# Antibody Fv variants against the ribosomal silencing factor RsfS

The target was the ribosomal silencing factor RsfS from Gammaproteobacteria.

Target sequence: MQIDALKTLVIEALEDVKANDITMLDVSRLTSVTDWMVVASGTSSRHISALANSVITAAKENGVPPLGVEGENGADWVLVDLGDLVVHLMLPQTRELYDLERLWADLPTDSTDVGAGECAEDGAEEVGEEVKA

Starting Fv, numbered sequentially along each chain: VH: QVQLVQSGAEVKKPGASVKVSCKASGYSFTYSLFHWVRQAPGQGLEWMGRIMVFLGDIKYAPRLQDRVTMTRDTSTSTVYMELSSLRSEDTAVYYCARILLPYPELLYWGQGTTVTVSS VL: DVVMTQSPLSLPVTLGQPASISCKSSQSLLLSHGLNLLNWFQQRPGQSPRRLIYEASNRDSGVPDRFSGSGSGTDFTLKISRVEAEDVGVYYCMQSAQIPETFGQGTRLEIK

Structure prediction before any mutation:
């Protein structure tokens, strides 16, 4: 399945079960584990389980069985690994605690900002103009 | 079975560097959060920093951030802590600890690595 | 830095009796969504630390139910309902709400 179709599939599966605050991030320049990360919130552990089941079912029905699922049943955090895309389903407090989206705020001055600039801000900075790390 | 095995004891002179390893097994290395904590002889515990393997996100204790570097090697399932410009007060047992994401109730400790800094 | 203050620092207890350790933080550990980022650790003589409690009141996997944590904001308590010989060691509270994460001074629990 093409990545754009997989992204749409996951978003629709999450919206069908009314996920909160769905965020999709290109992480291909930050890690070699996957290309895309989706973070979404549920209002309870049961809601998170329902979100996870919706994503898993949609992925299986479209020929992309999950490579792994962690945190099933009663968890505050469920992770669904679809290979090129990983889904994190979290209670809002768990999401705040781990803050998976804040990579830009923590970059040192000599870091590469490639990929960082494609996330909806204008004026993506050139890297390497800082004096040192 | 989840295990963390740290590198052996080290004796260093002031001004040197030390690199302690923590090899993990028994769960996905990727979905792990590692902390480093040290304990000077007869003293309490001091948090040094943490690394989330999946994203490479690192937080250092500000007091140490100019001297500490934490890295990961996914091919060997190993995290490292390197402390440079060693001083006598850096003599301690250094521990790695691993939280299995997304299972916050599962925290495992390495056996500790004694680092002695003496002139 | 958030200062964590434990009391007592030395706690002699008779086997089978309850024990209670207090931990106070210089700043609130309560997140906006209601989590208290307070942890309790046990270190037996000659061993690595072991977490007992996370998020103020949740027991780690494999921790006996005689250990319980309570409190919110700045005031926290670890209780042992019936002290056993294996409970001898030093107990630390630790906050994970702010960088750097910080530990209390430790409470040495002994059997008298």
């Amino acid at each position: 399945m093409q990545i754009d179709a997989l992204k749409t599939l996951v978003i629709e599966a999450l919206e069908d079960v009314k996920a909160n605050d769905i965020t999709m991030l290109d992480v291909s320049r930050l890690t070699s584990v996957t290309d895309w990360m989706v973070v979404a919130s549920g209002t309870s552990s049961r809601h998170i389980s329902a979100l996870a089941n919706s994503v898993i079912t949609a992925a299986k029905e479209n020929g992309v069985p999950p490579l792994g699922v962690e945190g099933e049943n009663g968890a505050d955090w469920v992770l669904v690994d679809l290979g090129d895309l990983v889904v994190h389903l979290m209670l809002p407090q768990t999401r705040e605690l781990y803050d998976l989206e804040r990579l830009w705020a923590d970059l040192p001055t000599d870091s590469t900002d490639v990929g960082a600039g494609e996330c909806a801000e204008d004026g993506a900075e050139e890297v390497g103009e800082e004096v040192k790390a | 079975q989840v295990q963390l095995v740290q590198s052996g004891a080290e004796v260093k002179k002031p001004g040197a560097s030390v690199k302690v390893s923590c090899k993990a097994s028994g769960y996905s290395f990727t979905y792990s959060l590692f902390h480093w904590v040290r304990q000077a002889p007869g003293q309490g515990l001091e948090w040094m920093g943490r690394i989330m393997v999946f994203l490479g996100d690192i937080k250092y204790a500000p007091r140490l951030q100019d001297r500490v570097t934490m890295t990961r090697d996914t091919s060997t399932s190993t995290v490292y802590m390197e402390l440079s410009s060693l001083r006598s007060e850096d003599t301690a047992v250094y521990y790695c600890a691993r939280i299995l994401l997304p299972y916050p109730e599962l925290l495992y400790w390495g056996q500790g690595t004694t680092v002695t800094v003496s002139s | 830095d958030v200062v964590m203050t434990q009391s007592p620092l030395s706690l002699p207890v008779t086997l089978g009796q309850p024990a209670s350790i207090s931990c106070k933080s210089s700043q609130s550990l309560l997140l906006s969504h209601g989590l208290n980022l307070l942890n309790w650790f046990q270190q037996r003589p000659g061993q690595s630390p072991r977490r007992l409690i996370y998020e103020a009141s949740n027991r780690d996997s494999g921790v006996p139910d005689r250990f319980s944590g309570s409190g919110s904001g700045t005031d926290f308590t670890l209780k042992i309902s019936r002290v056993e010989a294996e409970d001898v060691g030093v107990y630390y509270c630790m906050q994970s709400a702010q960088i750097p994460e910080t530990f209390g001074q430790g409470t040495r629990l002994e059997i008298k």

Every structure and binding outcome here was computed rather than measured.

## VH Y27->H/L55->F

Where VH Y27->H/L55->F was made, predicted affinity slipped below that of the starting Fv, the first baseline. VH Y27, in CDR-H1, had lain against target strand residue E70 and hydrogen bonded to it, whereas the shorter histidine found no lasting contact. In CDR-H2, VH L55 had met the target's hydrophobic M37, L100 and L103. Phenylalanine kept target M37 and L103 but exchanged L100 for V27 and L30.

The Fv also moved, separating VH F54 from target V86 and VH P102 from target W77. Either change could have caused the decline, and neither was kept.

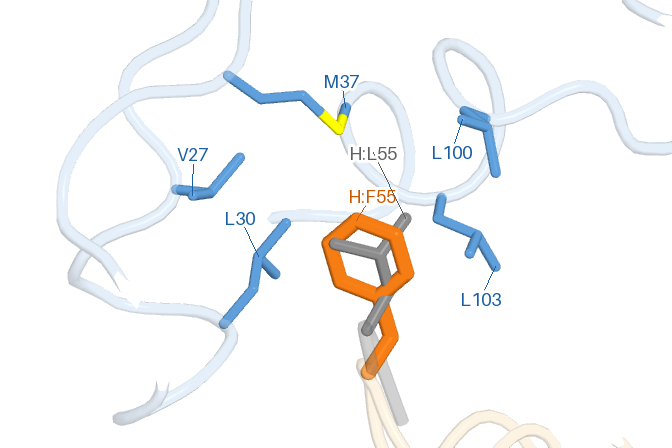
VH L55->F beside target V27, L30, M37, L100 and L103, with the old side chain in gray, the new one in orange and target residues in blue. In every panel, a dashed line is a polar contact in that particular model; some don't hold up in repeat predictions, and the text doesn't count them.

## VH Y27->F

The VH Y27->F mutant was predicted to show weaker binding than the baseline. Phenylalanine retained the ring but lacked the hydroxyl that tyrosine could offer the carboxylate of target E70. The mutant could not be placed reliably, so its contacts were unknown. Together with the histidine mutant, it suggested that this site needed a polar group on a long side chain. Tyrosine stayed.

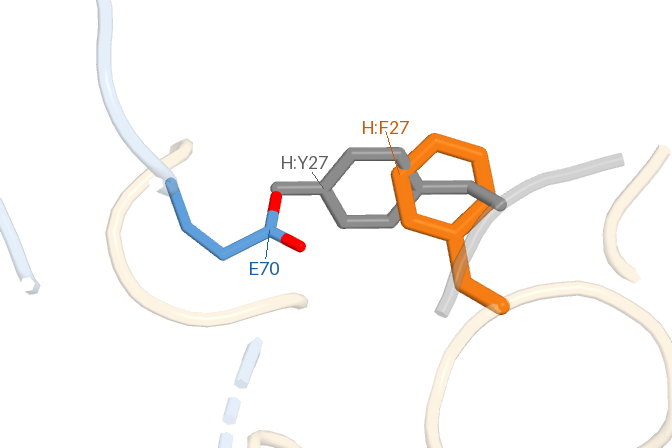
VH Y27->F with target E70.

## VH Y103->L/VL L35->R

Carrying VH Y103->L/VL L35->R, the Fv was expected to attach far less firmly. VH Y103, in CDR-H3, had hydrogen bonded to target E70 and to the backbone of G71, while also resting on that glycine. VL L35, in CDR-L1, had leaned on target helix residue Q93.

No dependable model of the complex emerged. A leucine side chain could not supply the tyrosine's hydrogen bonds, a likely cost, but the charged arginine may have contributed too. Both changes were dropped.

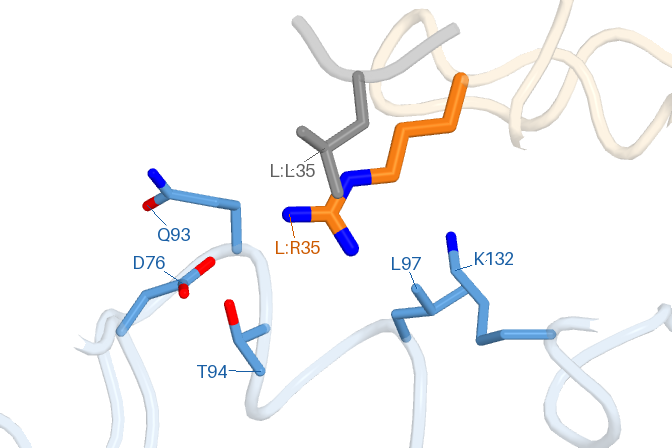
VL L35->R with target D76, Q93, T94, L97 and K132.

## VH F54->M

With VH F54->M in place, predicted affinity climbed. The CDR-H2 phenylalanine had sat against target V33, T34 and V86. Methionine met target strand residue H88 instead, and the backbone hydrogen bond to target T31 survived as the Fv resettled. A flexible hydrophobic side chain may have fitted between the target's loop and strand more easily than a rigid ring. This mutant became the baseline.

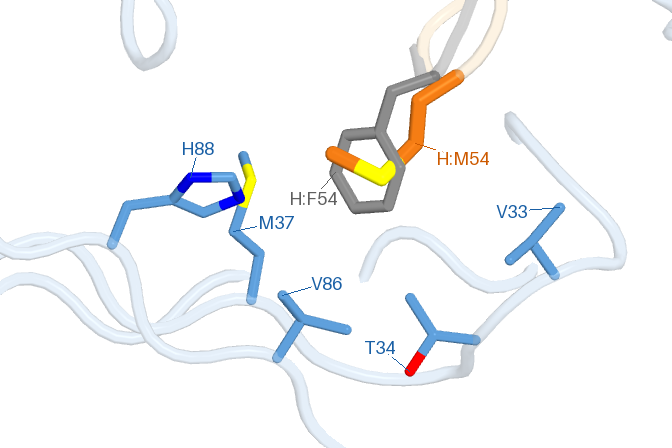
VH F54->M among target V33, T34, M37, V86 and H88.

## VL H33->Y

The VL H33->Y mutant showed computed binding roughly on par with the baseline. The CDR-L1 histidine had touched target P92 and Q93, at the start of a helix. With tyrosine, the Fv sat differently and only the contact with target Q93 remained at this position. The larger ring appeared to add nothing, and the baseline stood.

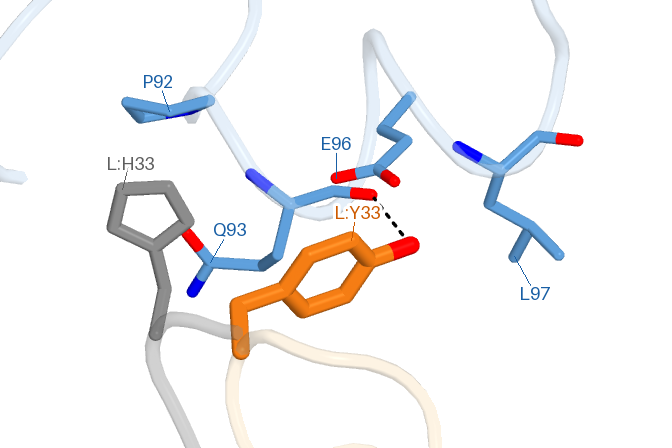
VL H33->Y near target P92, Q93, E96 and L97.

## VH P102->A/Y103->D

Bearing VH P102->A/Y103->D, the Fv was predicted to hold the target much less firmly. VH P102 had nestled against target strand residues E70, W77 and L79, next to the hydrogen bonds from VH Y103 to target E70 and G71.

The mutant's placement was too uncertain to assign contacts. Alanine probably covered less of that surface, and aspartate would have brought a negative charge toward target E70, though the two effects could not be separated. Neither change was retained.

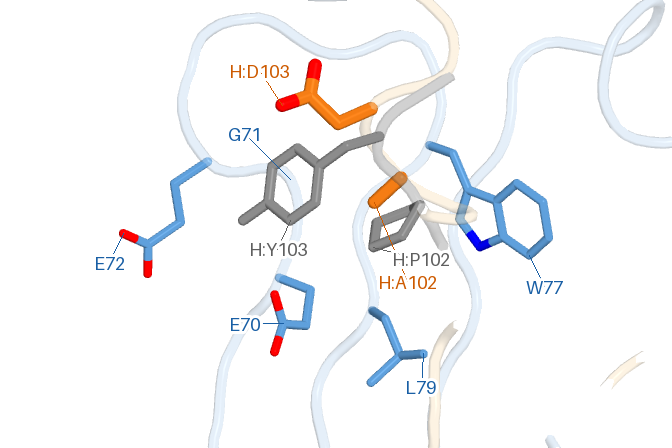
VH P102->A/Y103->D with target E70, G71, E72, W77 and L79.

## VH L55->D

Where VH L55->D was introduced, predicted affinity fell steeply. In this baseline, the leucine had occupied a hydrophobic patch formed by target M37, L100, L103 and W104. Modelling gave no trustworthy arrangement for the mutant. Aspartate presumably gave up nonpolar contact and put a charge where there was little to replace the water around it. Leucine remained.

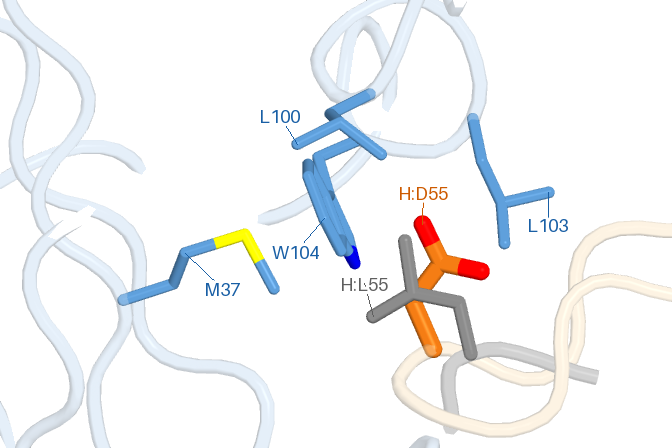
VH L55->D with target M37, L100, L103 and W104.

## VH Y31->F/VL S32->R

The VH Y31->F/VL S32->R mutant was expected to bind more weakly than the baseline. VH Y31, in CDR-H1, had contacted target L79 and hydrogen bonded to target D81. Phenylalanine touched both but lost the bond. In CDR-L1, the hydrogen bond from VL S32 to target E96 became an arginine salt bridge.

The Fv changed position, and VH L55 parted from target L100. The salt bridge evidently did not offset the losses, although neither change was tested alone. The pair was set aside.

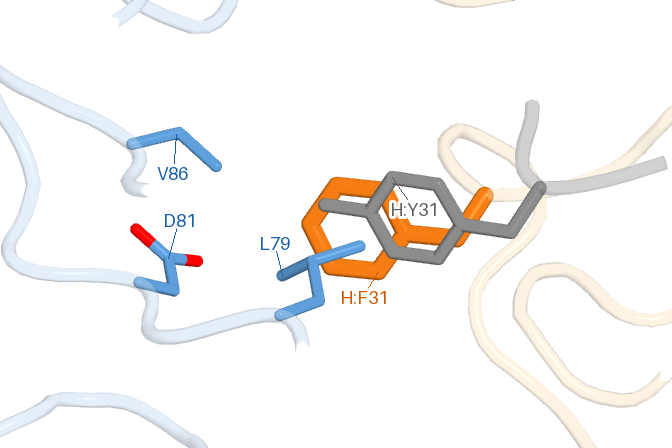
VH Y31->F beside target L79, D81 and V86.

## VH Y103->R

Carrying VH Y103->R, the Fv was modelled as attaching less firmly. The tyrosine's hydrogen bonds and close fit with target E70 and G71 disappeared. In a repositioned complex, arginine reached target E72 and formed a salt bridge there. Opposite charge on this acidic stretch therefore seemed a poor substitute for the ring and hydroxyl, and the baseline kept its tyrosine.

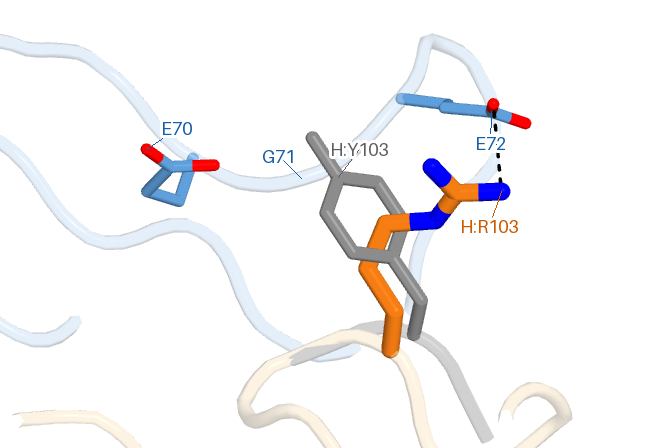
VH Y103->R with target E70, G71 and E72.

## VH I99->L/VL A97->L

With VH I99->L/VL A97->L, computed affinity rose. Neither original residue had been in consistent contact with the target. VH L99, in CDR-H3, now just grazed target helix residue Y98, while VL L97, in CDR-L3, still had no regular partner on the target. So small a difference in contacts did not explain the gain, and neither change could be credited alone. Both entered the baseline alongside VH M54.

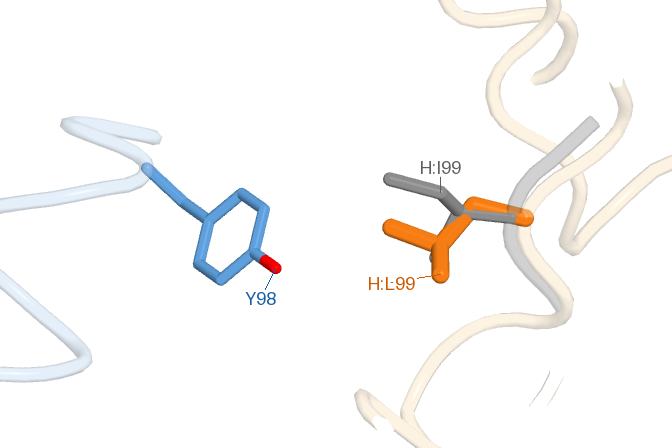
VH I99->L with target Y98.

## VH L55->D/D57->Y

The VH L55->D/D57->Y mutant had weaker predicted binding than the new baseline. VH L55 had been touching target L103 and W104, of which aspartate kept only L103. At VH position 57, also in CDR-H2, tyrosine preserved the contact with target L103 and added R102.

As the Fv adjusted, VH L99 settled against target Y98, but VH M52 lost target L100. The result again fitted a penalty for charge at VH position 55, though the tyrosine's share was unknown. Neither change went forward.

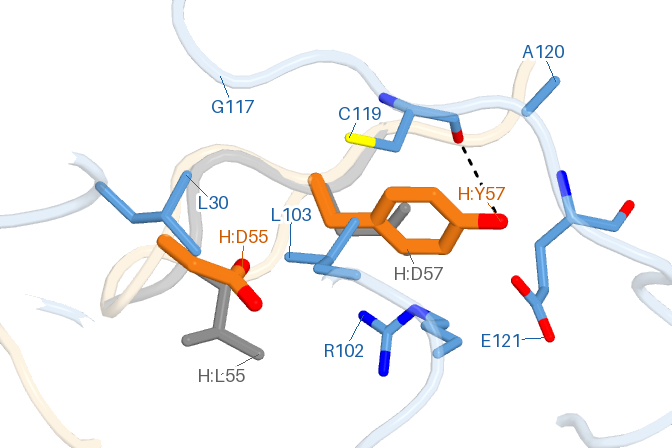
VH L55->D/D57->Y near target L30, R102 and L103, with the old binder superimposed on the new pose.

## VL H33->L

Carrying VL H33->L, the Fv was expected to attach with about equal firmness. Leucine kept the histidine's contacts with target P92 and Q93 and added both contact and a backbone hydrogen bond with target E96. The altered seating also brought VL L35 against target L97. These additions yielded no clear predicted benefit, suggesting a tolerant position, and the baseline was unchanged.

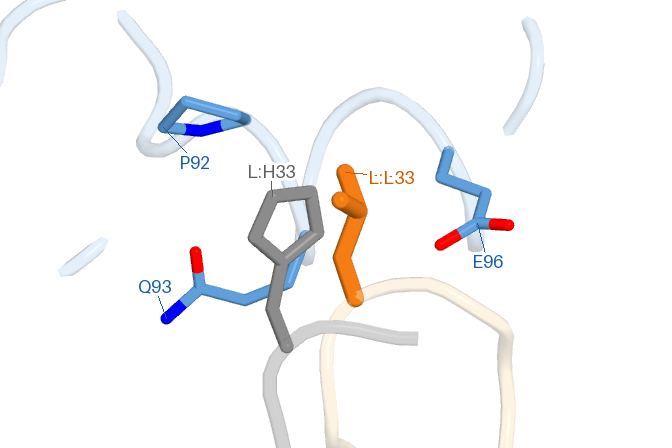
VL H33->L with target P92, Q93 and E96.

## VH K59->W/VL H33->G

Where VH K59->W/VL H33->G was made, predicted affinity increased. VH K59, in CDR-H2, had held its positive charge near target loop residue R102, whereas the neutral tryptophan lay against that arginine. VL H33 had contacted target P92 and Q93, but glycine only brushed Q93. The Fv moved as well, with VH L55 gaining target V27 and losing W104.

Replacing charge repulsion with an aromatic contact was a plausible source of the gain, but no mutant separated it from the glycine change. Both joined the baseline.

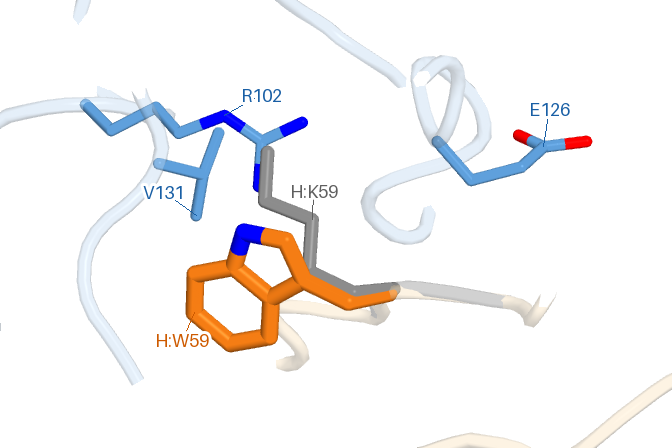
VH K59->W with target R102, E126 and V131, with the old binder superimposed on the new pose.

## VH P102->V

The VH P102->V mutant was predicted to bind far more weakly than the baseline. Valine kept the proline's contacts with target E70 and W77 but lost L79, and VH L55 lost target L30. These modest losses hardly accounted for so large a drop. Proline's constrained backbone may have shaped CDR-H3, which would also fit the earlier mutant containing alanine here. Proline was retained.

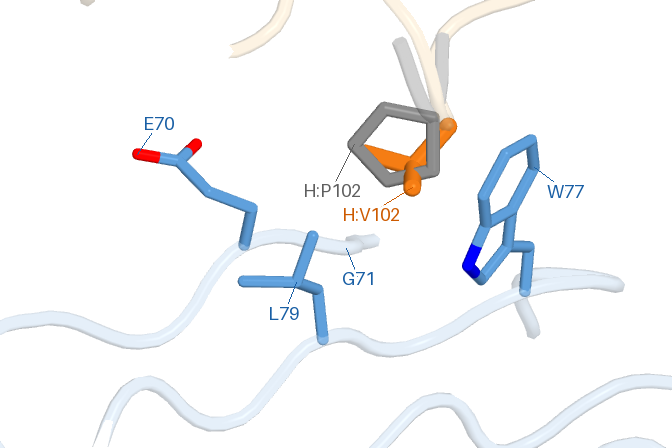
VH P102->V with target E70, G71, W77 and L79.

## VH F54->M/K59->W/I99->L with VL H33->G/A97->L

The best design overall combined these five changes. Its predicted binding was far stronger than that of the starting Fv, and its interface was modelled with confidence.

Final Fv: VH: QVQLVQSGAEVKKPGASVKVSCKASGYSFTYSLFHWVRQAPGQGLEWMGRIMVMLGDIWYAPRLQDRVTMTRDTSTSTVYMELSSLRSEDTAVYYCARLLLPYPELLYWGQGTTVTVSS VL: DVVMTQSPLSLPVTLGQPASISCKSSQSLLLSGGLNLLNWFQQRPGQSPRRLIYEASNRDSGVPDRFSGSGSGTDFTLKISRVEAEDVGVYYCMQSLQIPETFGQGTRLEIK

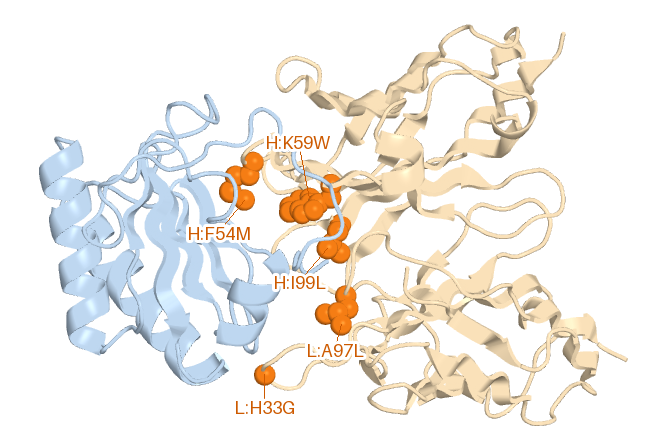
The whole final complex, with the target in pale blue, the binder in pale orange and side chains that differ from the start as orange spheres.

## What the predictions favored against RsfS

On the target's strands, the predictions favored nonpolar contact flanked by tyrosines. VH L101 and P102 covered target W77, with the proline also reaching L79. VH Y103 hydrogen bonded to target E70 and G71, VH Y31 bonded to target D81, and VH Y27 rested against target E70.

CDR-H2 fared best with flexible methionine at VH 54 beside target H88, leucine at VH 55 in the hydrophobic patch around target M37, and, as part of a paired change, tryptophan at VH 59 against target R102. CDR-L1 lined the target helix at Q93, E96 and L97 with VL L31, L35 and L37 and a hydrogen bond from VL S32, while VL 33 accepted varied side chains.

The predictions argued against aspartate at VH 55, replacing VH P102, and giving up the tyrosines that faced the target's acidic residues. Mutants that gained a salt bridge while losing those tyrosine hydrogen bonds were still predicted to bind more weakly.